Engineer: The target is a CheW-like domain-containing protein from an unclassified Lentisphaerota bacterium, and the binder is a small helical protein.

Target sequence: MSSNHKHNIDKHSKMELAIFNVGKIICALKSIEVQEIIKNQEITTVHHAPDYVRGVINLRGQIVTIISMRKKFKMNNQGKSASSEQQIVIVKMGEESVGLLVDTVDDILLADTDNVEPPPSNIRGVRGDYFNGIFKKDDALVAILNIHEILTVND

Starting binder: SVTIKDLKSLFLANKEVFVMFDPKFEEKLDKLEKASNKEAKEILIEIFDLTIKNFEEKAKTSVNHRILFEAYKGSKENAKKLKEELKKLN

Computed backbone of the complex, before any changes:
Amino acid sequence: MSSNHKHNIDKHSKMELAIFNVGKIICALKSIEVQEIIKNQEITTVHHAPDYVRGVINLRGQIVTIISMRKKFKMNNQGKSASSEQQIVIVKMGEESVGLLVDTVDDILLADTDNVEPPPSNIRGVRGDYFNGIFKKDDALVAILNIHEILTVND
Amino acid sequence: SVTIKDLKSLFLANKEVFVMFDPKFEEKLDKLEKASNKEAKEILIEIFDLTIKNFEEKAKTSVNHRILFEAYKGSKENAKKLKEELKKLN
């Protein structure tokens, strides 16, 4: 009984990942951390904030700060690939939410947790500490975000 | 040098954001919009006080306030400086 129970718990550790793109980086969060995905919409600018603080929205009575992921990752050429088609990934943060402005959102991916590796120090020019792990899917590298580091104000 | 007109414009341009974070801003900003220059000084002092209080009190318990407080860290100190400059105006 106990050995069978222990074996079943460990045997098929899978996690669902919400997949989204920011420039050339395929990013992920656990789907349980994602509240919803909404179209880019009018965002109220917060004056005097760092440029990666895109602004705030009122989402059904809740204040949600919107982080520009391209700006957070210090990517250039922001208007070229995604401005009108960008989406907002609403992420659960306790009783609150924050939004990540991303280029596109892809399907849910089911990943084996055993295949997640530590992030390298740099992923395509972006600091590795923005990520909790990496994972290969076919010929692509998927980077699992460290949401707490993303939400930390940096110099 | 800062003027009452400049500060009034700054706060009124950000009204929607301020009200989102604390509804107490709405009444003060509505008063500010209608105020004479003499009246505006005291209302602006109240608005600065409420702004500083919001950053200091709420950033520890709210992720959205924390993001803004940490992002505005230089702006909070600038707000304290501007409040003191405002007090010196006639």

Every structure and every verdict on binding here is computed by a model that scores predicted interfaces; none is measured. The starting binder is the first incumbent. The first mutant is E16->R + V63->D + E70->D. How does it do?

Analyst: The modelled interface deteriorates, so the starting binder stays the incumbent. In it, E16 on the first helix lies against the target's T44, while V63 and E70 share a later helix. V63 rests on the target's M93, E96 and V98 and makes a backbone H-bond to E96; E70 lies against V153. The mutant's own contacts are not predicted reliably enough to read. One likely problem is D63, which brings a negative charge close to the target's negative E96, but the three changes are not separated.

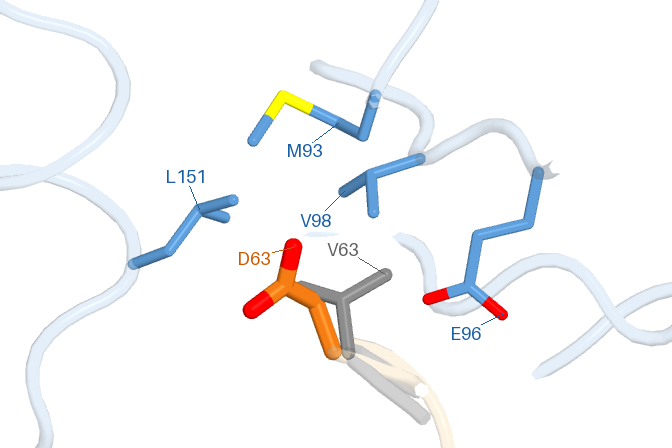
V63->D with the target's M93, E96, V98 and L151; the old side chain is gray, the new one orange and the target's residues blue. Here and below, any dashes link polar atoms that lie close in one sampled model; the discussion ignores those that don't recur across predictions.

Engineer: Next, a single change on that later helix, L68->I. What happens?

Analyst: Predicted binding is stronger, and I68 is carried forward. L68 sits against the target's V46; I68 sits against V56 instead. Both side chains are nonpolar and equal in size, so the gain probably comes from how the branched isoleucine fits among the target's valines. As the only change, it earns the credit itself.

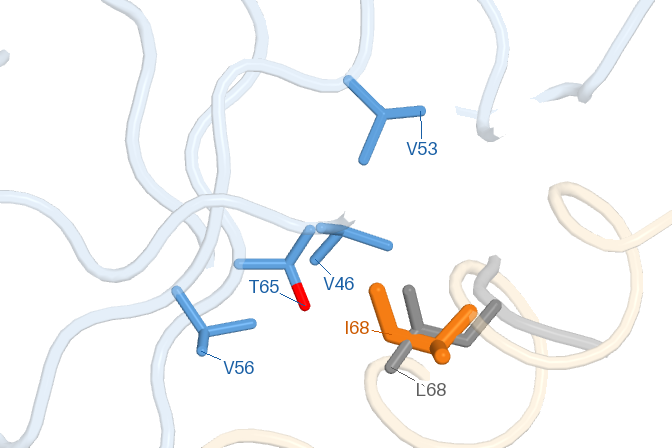
L68->I beside the target's V46, V53, V56 and T65.

Engineer: On the new incumbent, A71->F puts a large aromatic ring in place of a small side chain. What is the verdict?

Analyst: The change is predicted to be tolerated, with no real difference, so A71 stays. Alanine only grazes the target around H48, A49, P50, V53 and V153. F71 makes firmer contact with A49 and P50, but the binder's I67 loses its contact with the target's L151. The new contact may simply be paid for by the lost one.

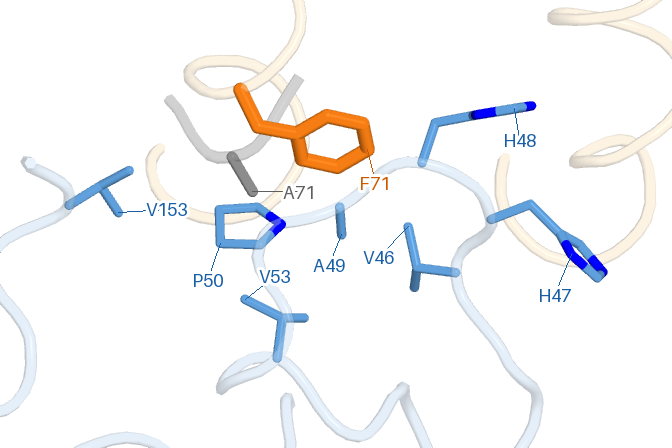
A71->F near the target's V46, H47, H48, A49, P50, V53 and V153.

Engineer: The next mutant is L10->D + N14->Y + N64->S, two changes on the first helix and one on the later helix. Does it hold up?

Analyst: No, predicted binding is much weaker, and the incumbent stands. L10 covers the target's H48, and N14 touches H47 and H-bonds to its backbone. The N64 side chain H-bonds to the backbone of I63, T65 and S97 and to the T65 side chain. The mutant's contacts can't be read with confidence. Serine is shorter than asparagine and lacks its amide, so it probably can't replace that whole network, though the other two changes may share the blame.

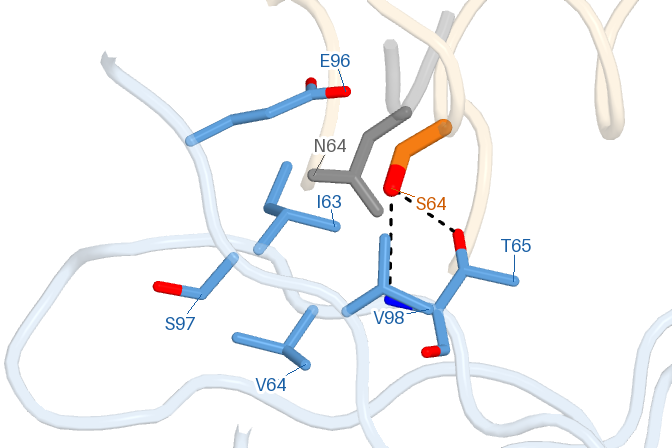
N64->S with the target's I63, V64, T65, E96, S97 and V98.

Engineer: Now V63->P + Y72->L, both on the later helix. Better or worse?

Analyst: The modelled interface improves, and P63 and L72 both join the incumbent. V63 touches the target's E96 and V98 and makes a backbone H-bond to E96. Proline has no backbone N-H, and that bond disappears, yet P63 still rests on M93 and E96, and the binder's N64 gains an H-bond to E96. L72 keeps the contact Y72 has with V46. The binder's M20 loses N58. A nonpolar side chain evidently suffices at both positions, but the pair can't be split to say which change helps.

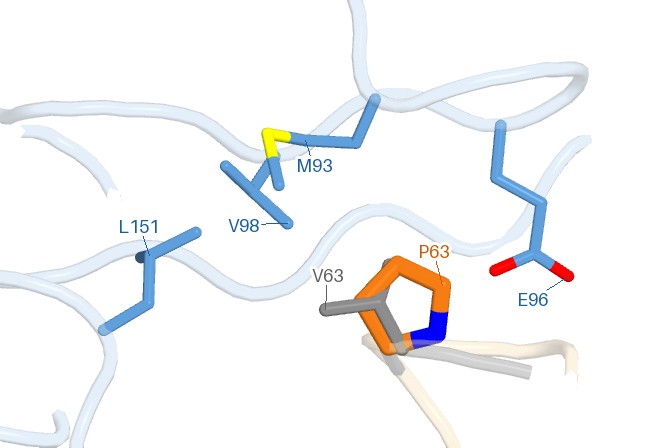
V63->P alongside the target's M93, E96, V98 and L151.

Engineer: N14->Q + E70->D + L72->M keeps each side chain's general character. How does that fare?

Analyst: It is predicted to be severely damaging, and all three changes are dropped. The contacts don't explain why. Q14 still touches the target's H47 and H-bonds to its backbone, D70 still meets V153, and M72 still meets V46. Elsewhere there are gains, such as the binder's I68 on V46, and losses, such as I67 on V153. The three side chains do differ in length from the ones they replace, which may matter here, but no single one can be blamed.

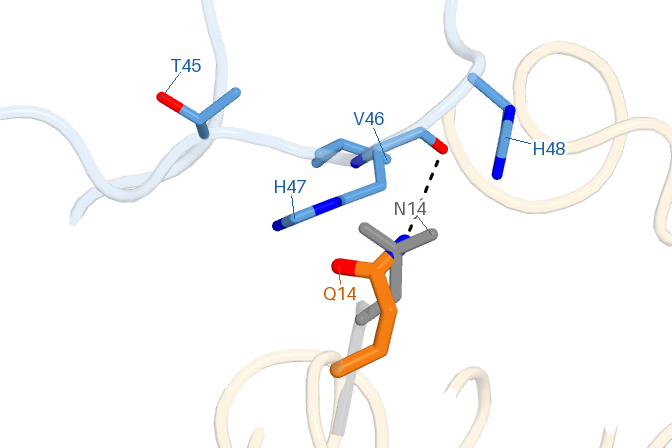
N14->Q near the target's T45, V46, H47 and H48.

Engineer: E42->D is on the third helix, facing away from the target. Does it matter?

Analyst: It is predicted to be tolerated, with essentially no effect, and E42 stays. Neither side chain has a steady contact with the target, and the negative charge is kept, so a flat result is unsurprising.

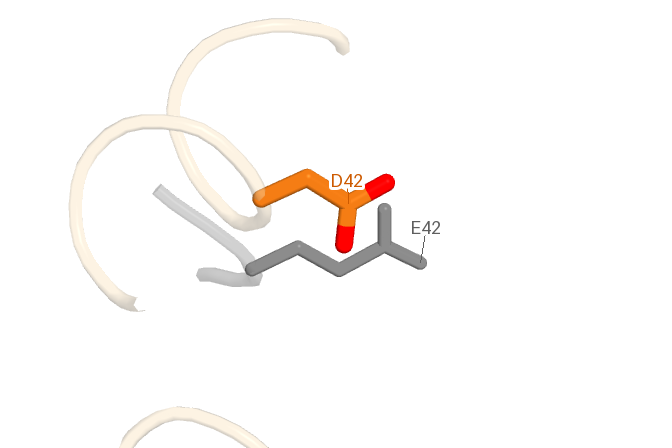
E42->D, with no target residue close enough to be drawn.

Engineer: S9->E is near the start of the first helix, where serine has no steady contact. What does glutamate do?

Analyst: Predicted binding is practically unchanged, so S9 stays for now. E9 does reach the target, with an H-bond to H48. That bond probably adds little by itself, perhaps because it sits at the edge and is open to water.

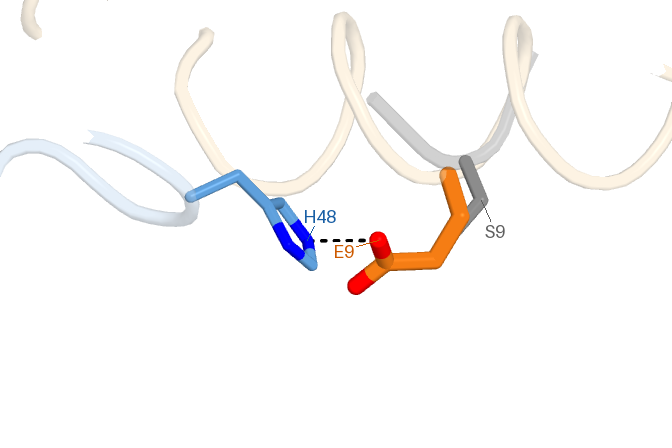
S9->E and the target's H48.

Engineer: The same change returns in company: S9->E + E16->K + H65->L. Does the combination differ?

Analyst: Yes, predicted binding is stronger, and E9, K16 and L65 are all carried forward. E9 again H-bonds to the target's H48. K16 only brushes T44, which E16 touches more firmly, and position 65 has no steady target contact with either side chain. Elsewhere, the binder's I68 gains V46 and L72 gains A49, while M20 loses V56. Since S9->E alone is neutral, the gain probably depends on E16->K, H65->L or the combination.

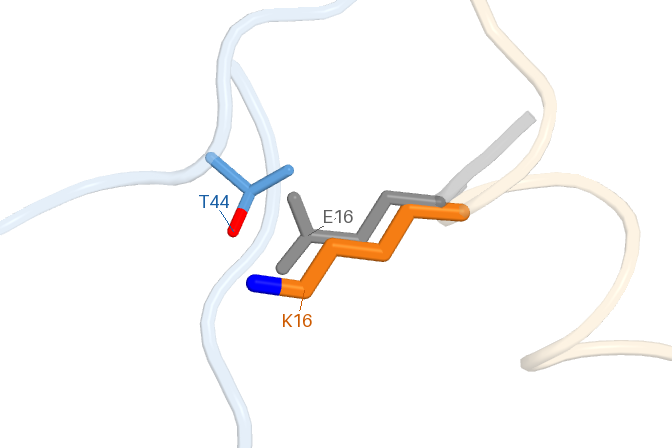
E16->K beside the target's T44.

Engineer: F21->Y + I67->T + E70->D adds polar groups at two nonpolar positions and shortens an acid. What is the result?

Analyst: The modelled interface deteriorates sharply, and the incumbent is kept. I67 lies against the target's L151 and V153, whereas T67 makes only slight contact there. Y21 keeps F21's contact with I63, and D70 keeps V153. The binder's K16 and M20 even gain contacts, with T44 and V56. The likeliest weak point is threonine, smaller and more polar than isoleucine in a nonpolar spot, but the mutant doesn't isolate it.

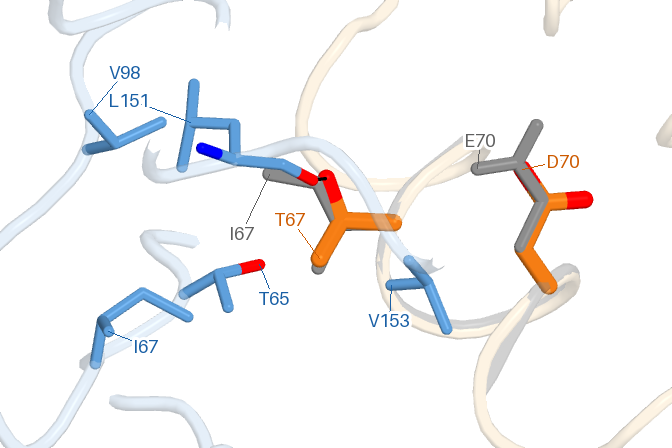
I67->T and E70->D with the target's T65, I67, V98, L151 and V153.

Engineer: Next is E42->D + K60->P, both on the third helix. Any effect?

Analyst: The pair is predicted to be tolerated, with no meaningful shift, and neither change is adopted. Neither position has a steady target contact before or after, which fits the flat outcome.

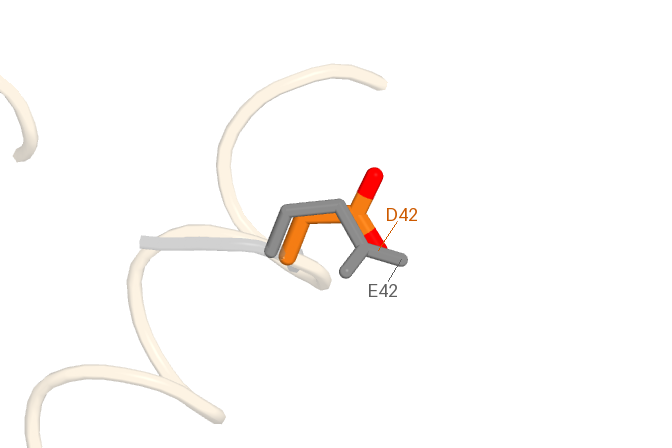
E42->D, with no target residue near enough to be drawn.

Engineer: And N37->D, also on the third helix, which adds a negative charge?

Analyst: Predicted binding stays about where it was, and N37 is kept. Neither side chain steadily touches the target, so the added charge is probably too remote to matter.

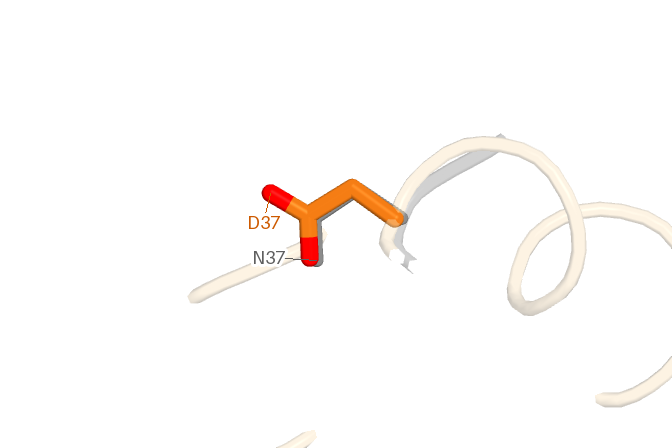
N37->D, with no target residue within drawing distance.

Engineer: E42->D + F69->L pairs that third-helix position with one on the later helix. Neither residue steadily touches the target. What follows?

Analyst: Predicted binding is far weaker, and both changes are rejected. Three contacts vanish elsewhere: E9 with the target's H48, I67 with V153, and I68 with T65. E42->D is neutral alone and alongside K60->P, so suspicion falls on F69->L. The larger aromatic ring may help support the helix that carries I67 and I68, an indirect role that the contacts suggest but don't prove.

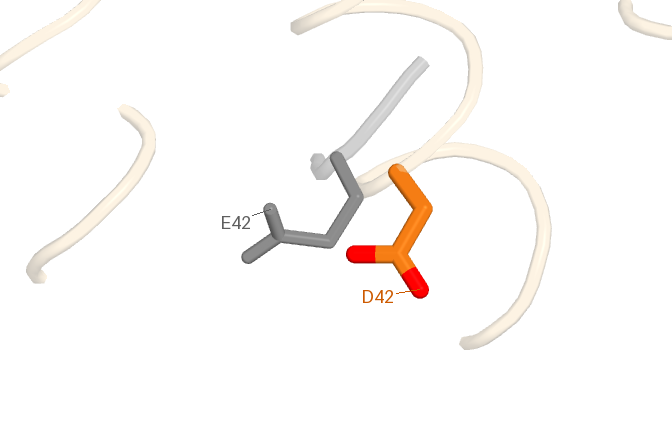
E42->D, with no target residue close enough to be shown.

Engineer: D22->N + T61->K + E85->A spreads three changes along the binder. What do they do?

Analyst: Together they are predicted to be highly damaging, so the incumbent remains. The contacts offer no explanation. Positions 22 and 85 have no steady target contact, and residue 61 just grazes the target's E96 as threonine or lysine. The binder's K16 and M20 actually gain T44 and V56. The changes all shift the binder's charge in the positive direction, but whether that is the cause is unknown.

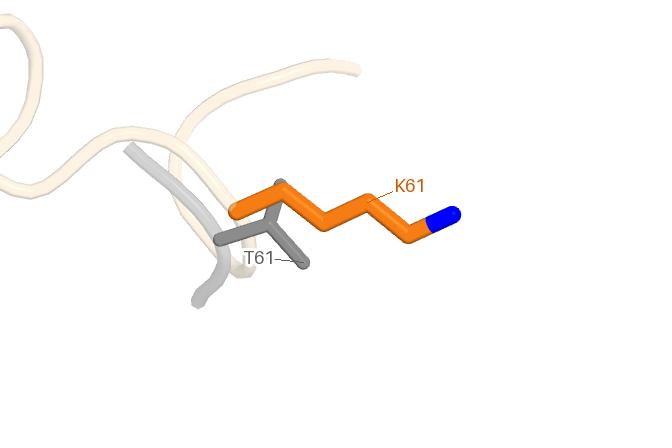
T61->K, with no target residue close enough to be drawn.

Engineer: A13->S + F21->I + A71->I touches two helices. Does it help?

Analyst: No, the modelled interface is much worse, and nothing is carried forward. S13 keeps A13's contact with the target's H47, and I71 gains firmer contact with A49, P50 and V53. I21, however, only skims I63, where F21 sits firmly. P63 also loses E96, and I68 loses V46 and T65. The smaller, non-aromatic side chain at 21 may fill its place poorly, though the three changes are tested only together.

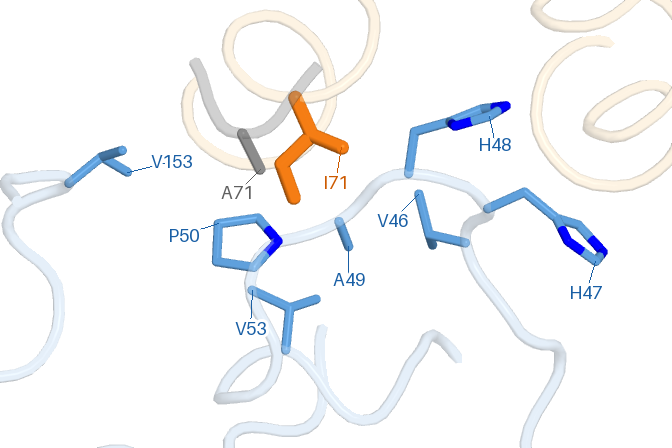
A71->I among the target's V46, H47, H48, A49, P50, V53 and V153.

Engineer: E26->K + N37->D + K73->F alters three positions with no steady target contact. What is predicted?

Analyst: The combination is predicted to be advantageous, and K26, D37 and F73 enter the incumbent. None of them gains a steady target contact. Instead, the binder's M20 regains the target's V56 and N58, while L72 loses A49. N37->D is neutral alone on the previous incumbent, so the benefit probably needs E26->K, K73->F or the combination; its mechanism stays open.

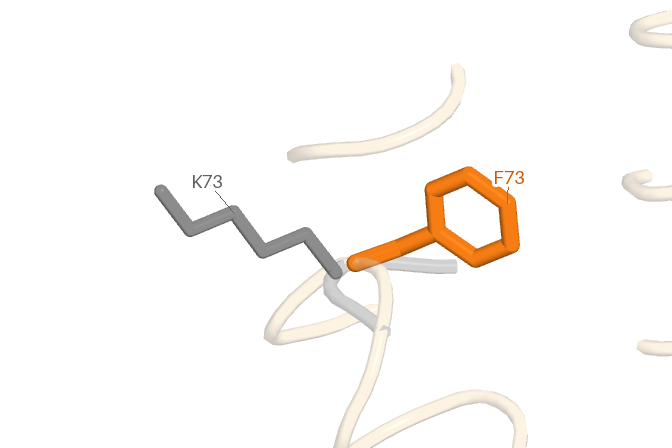
K73->F, with no target residue near enough to be shown.

Engineer: F21->Y + R66->I returns to the first helix and removes a positive charge from the later one. How does it fare?

Analyst: Predicted binding is much weaker, and F21 and R66 stay. Y21 still touches the target's I63, but I66 has no steady target contact, whereas R66 H-bonds to the backbone of L151. M20 also loses N58, and I67 loses V153. Isoleucine's side chain can't form H-bonds, so losing that link is a plausible cause, with F21->Y a possible contributor.

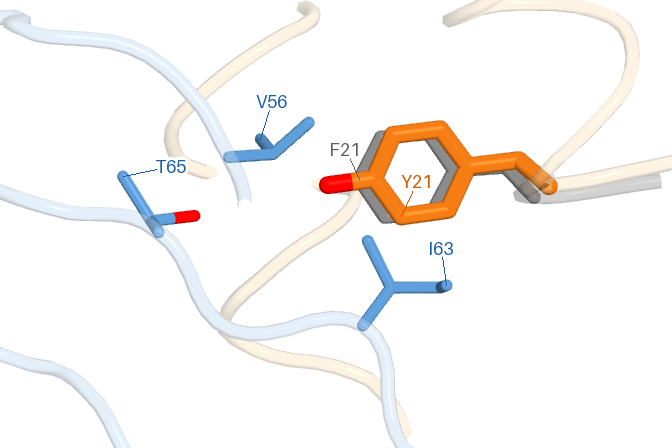
F21->Y with the target's V56, I63 and T65.

Engineer: Which design is the overall best, then?

Analyst: It is the incumbent carrying S9->E, E16->K, E26->K, N37->D, V63->P, H65->L, L68->I, Y72->L and K73->F. Its predicted binding is far stronger than the starting binder's, and its interface is modelled with confidence.

Final binder: SVTIKDLKELFLANKKVFVMFDPKFKEKLDKLEKASDKEAKEILIEIFDLTIKNFEEKAKTSPNLRIIFEALFGSKENAKKLKEELKKLN

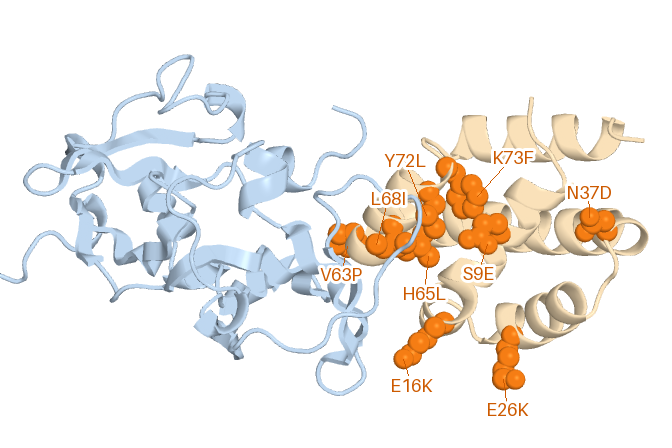
The whole final complex, target pale blue and binder pale orange, with side chains that differ from the start as orange spheres.

Engineer: What does this target want from a binder?

Analyst: The predictions favor a nonpolar strip with well-placed polar anchors. On the later helix, I67 faces the target's L151 and V153, and I68 faces V46, V56 and T65. Isoleucine beats leucine at 68 in a clean test; threonine at 67 appears only in a much weaker mutant. Proline at 63 and leucine at 72 arrive together in a gain, so their shares are unknown. On the first helix, M20 and F21 cover the target's I63, and L10 covers H48. Tyrosine or isoleucine at 21 always comes with a large predicted loss, though never alone.

For the anchors, the predictions favor keeping N64, which binds the strand residues around T65 and E96, R66 at the backbone of L151, and N14 at the backbone of H47. Every replacement tried at these positions sits in a much weaker mutant, but always with other changes.

What to avoid, with the same caution, is an acid at 63 near E96, or at 10 against H48. E70->D also appears only in weaker mutants. Extra bulk at 71 isn't needed: phenylalanine alone is neutral. Away from the interface, 37 and 42 tolerate aspartate, but F69 is best left alone, since distance from the target doesn't make a position free to change.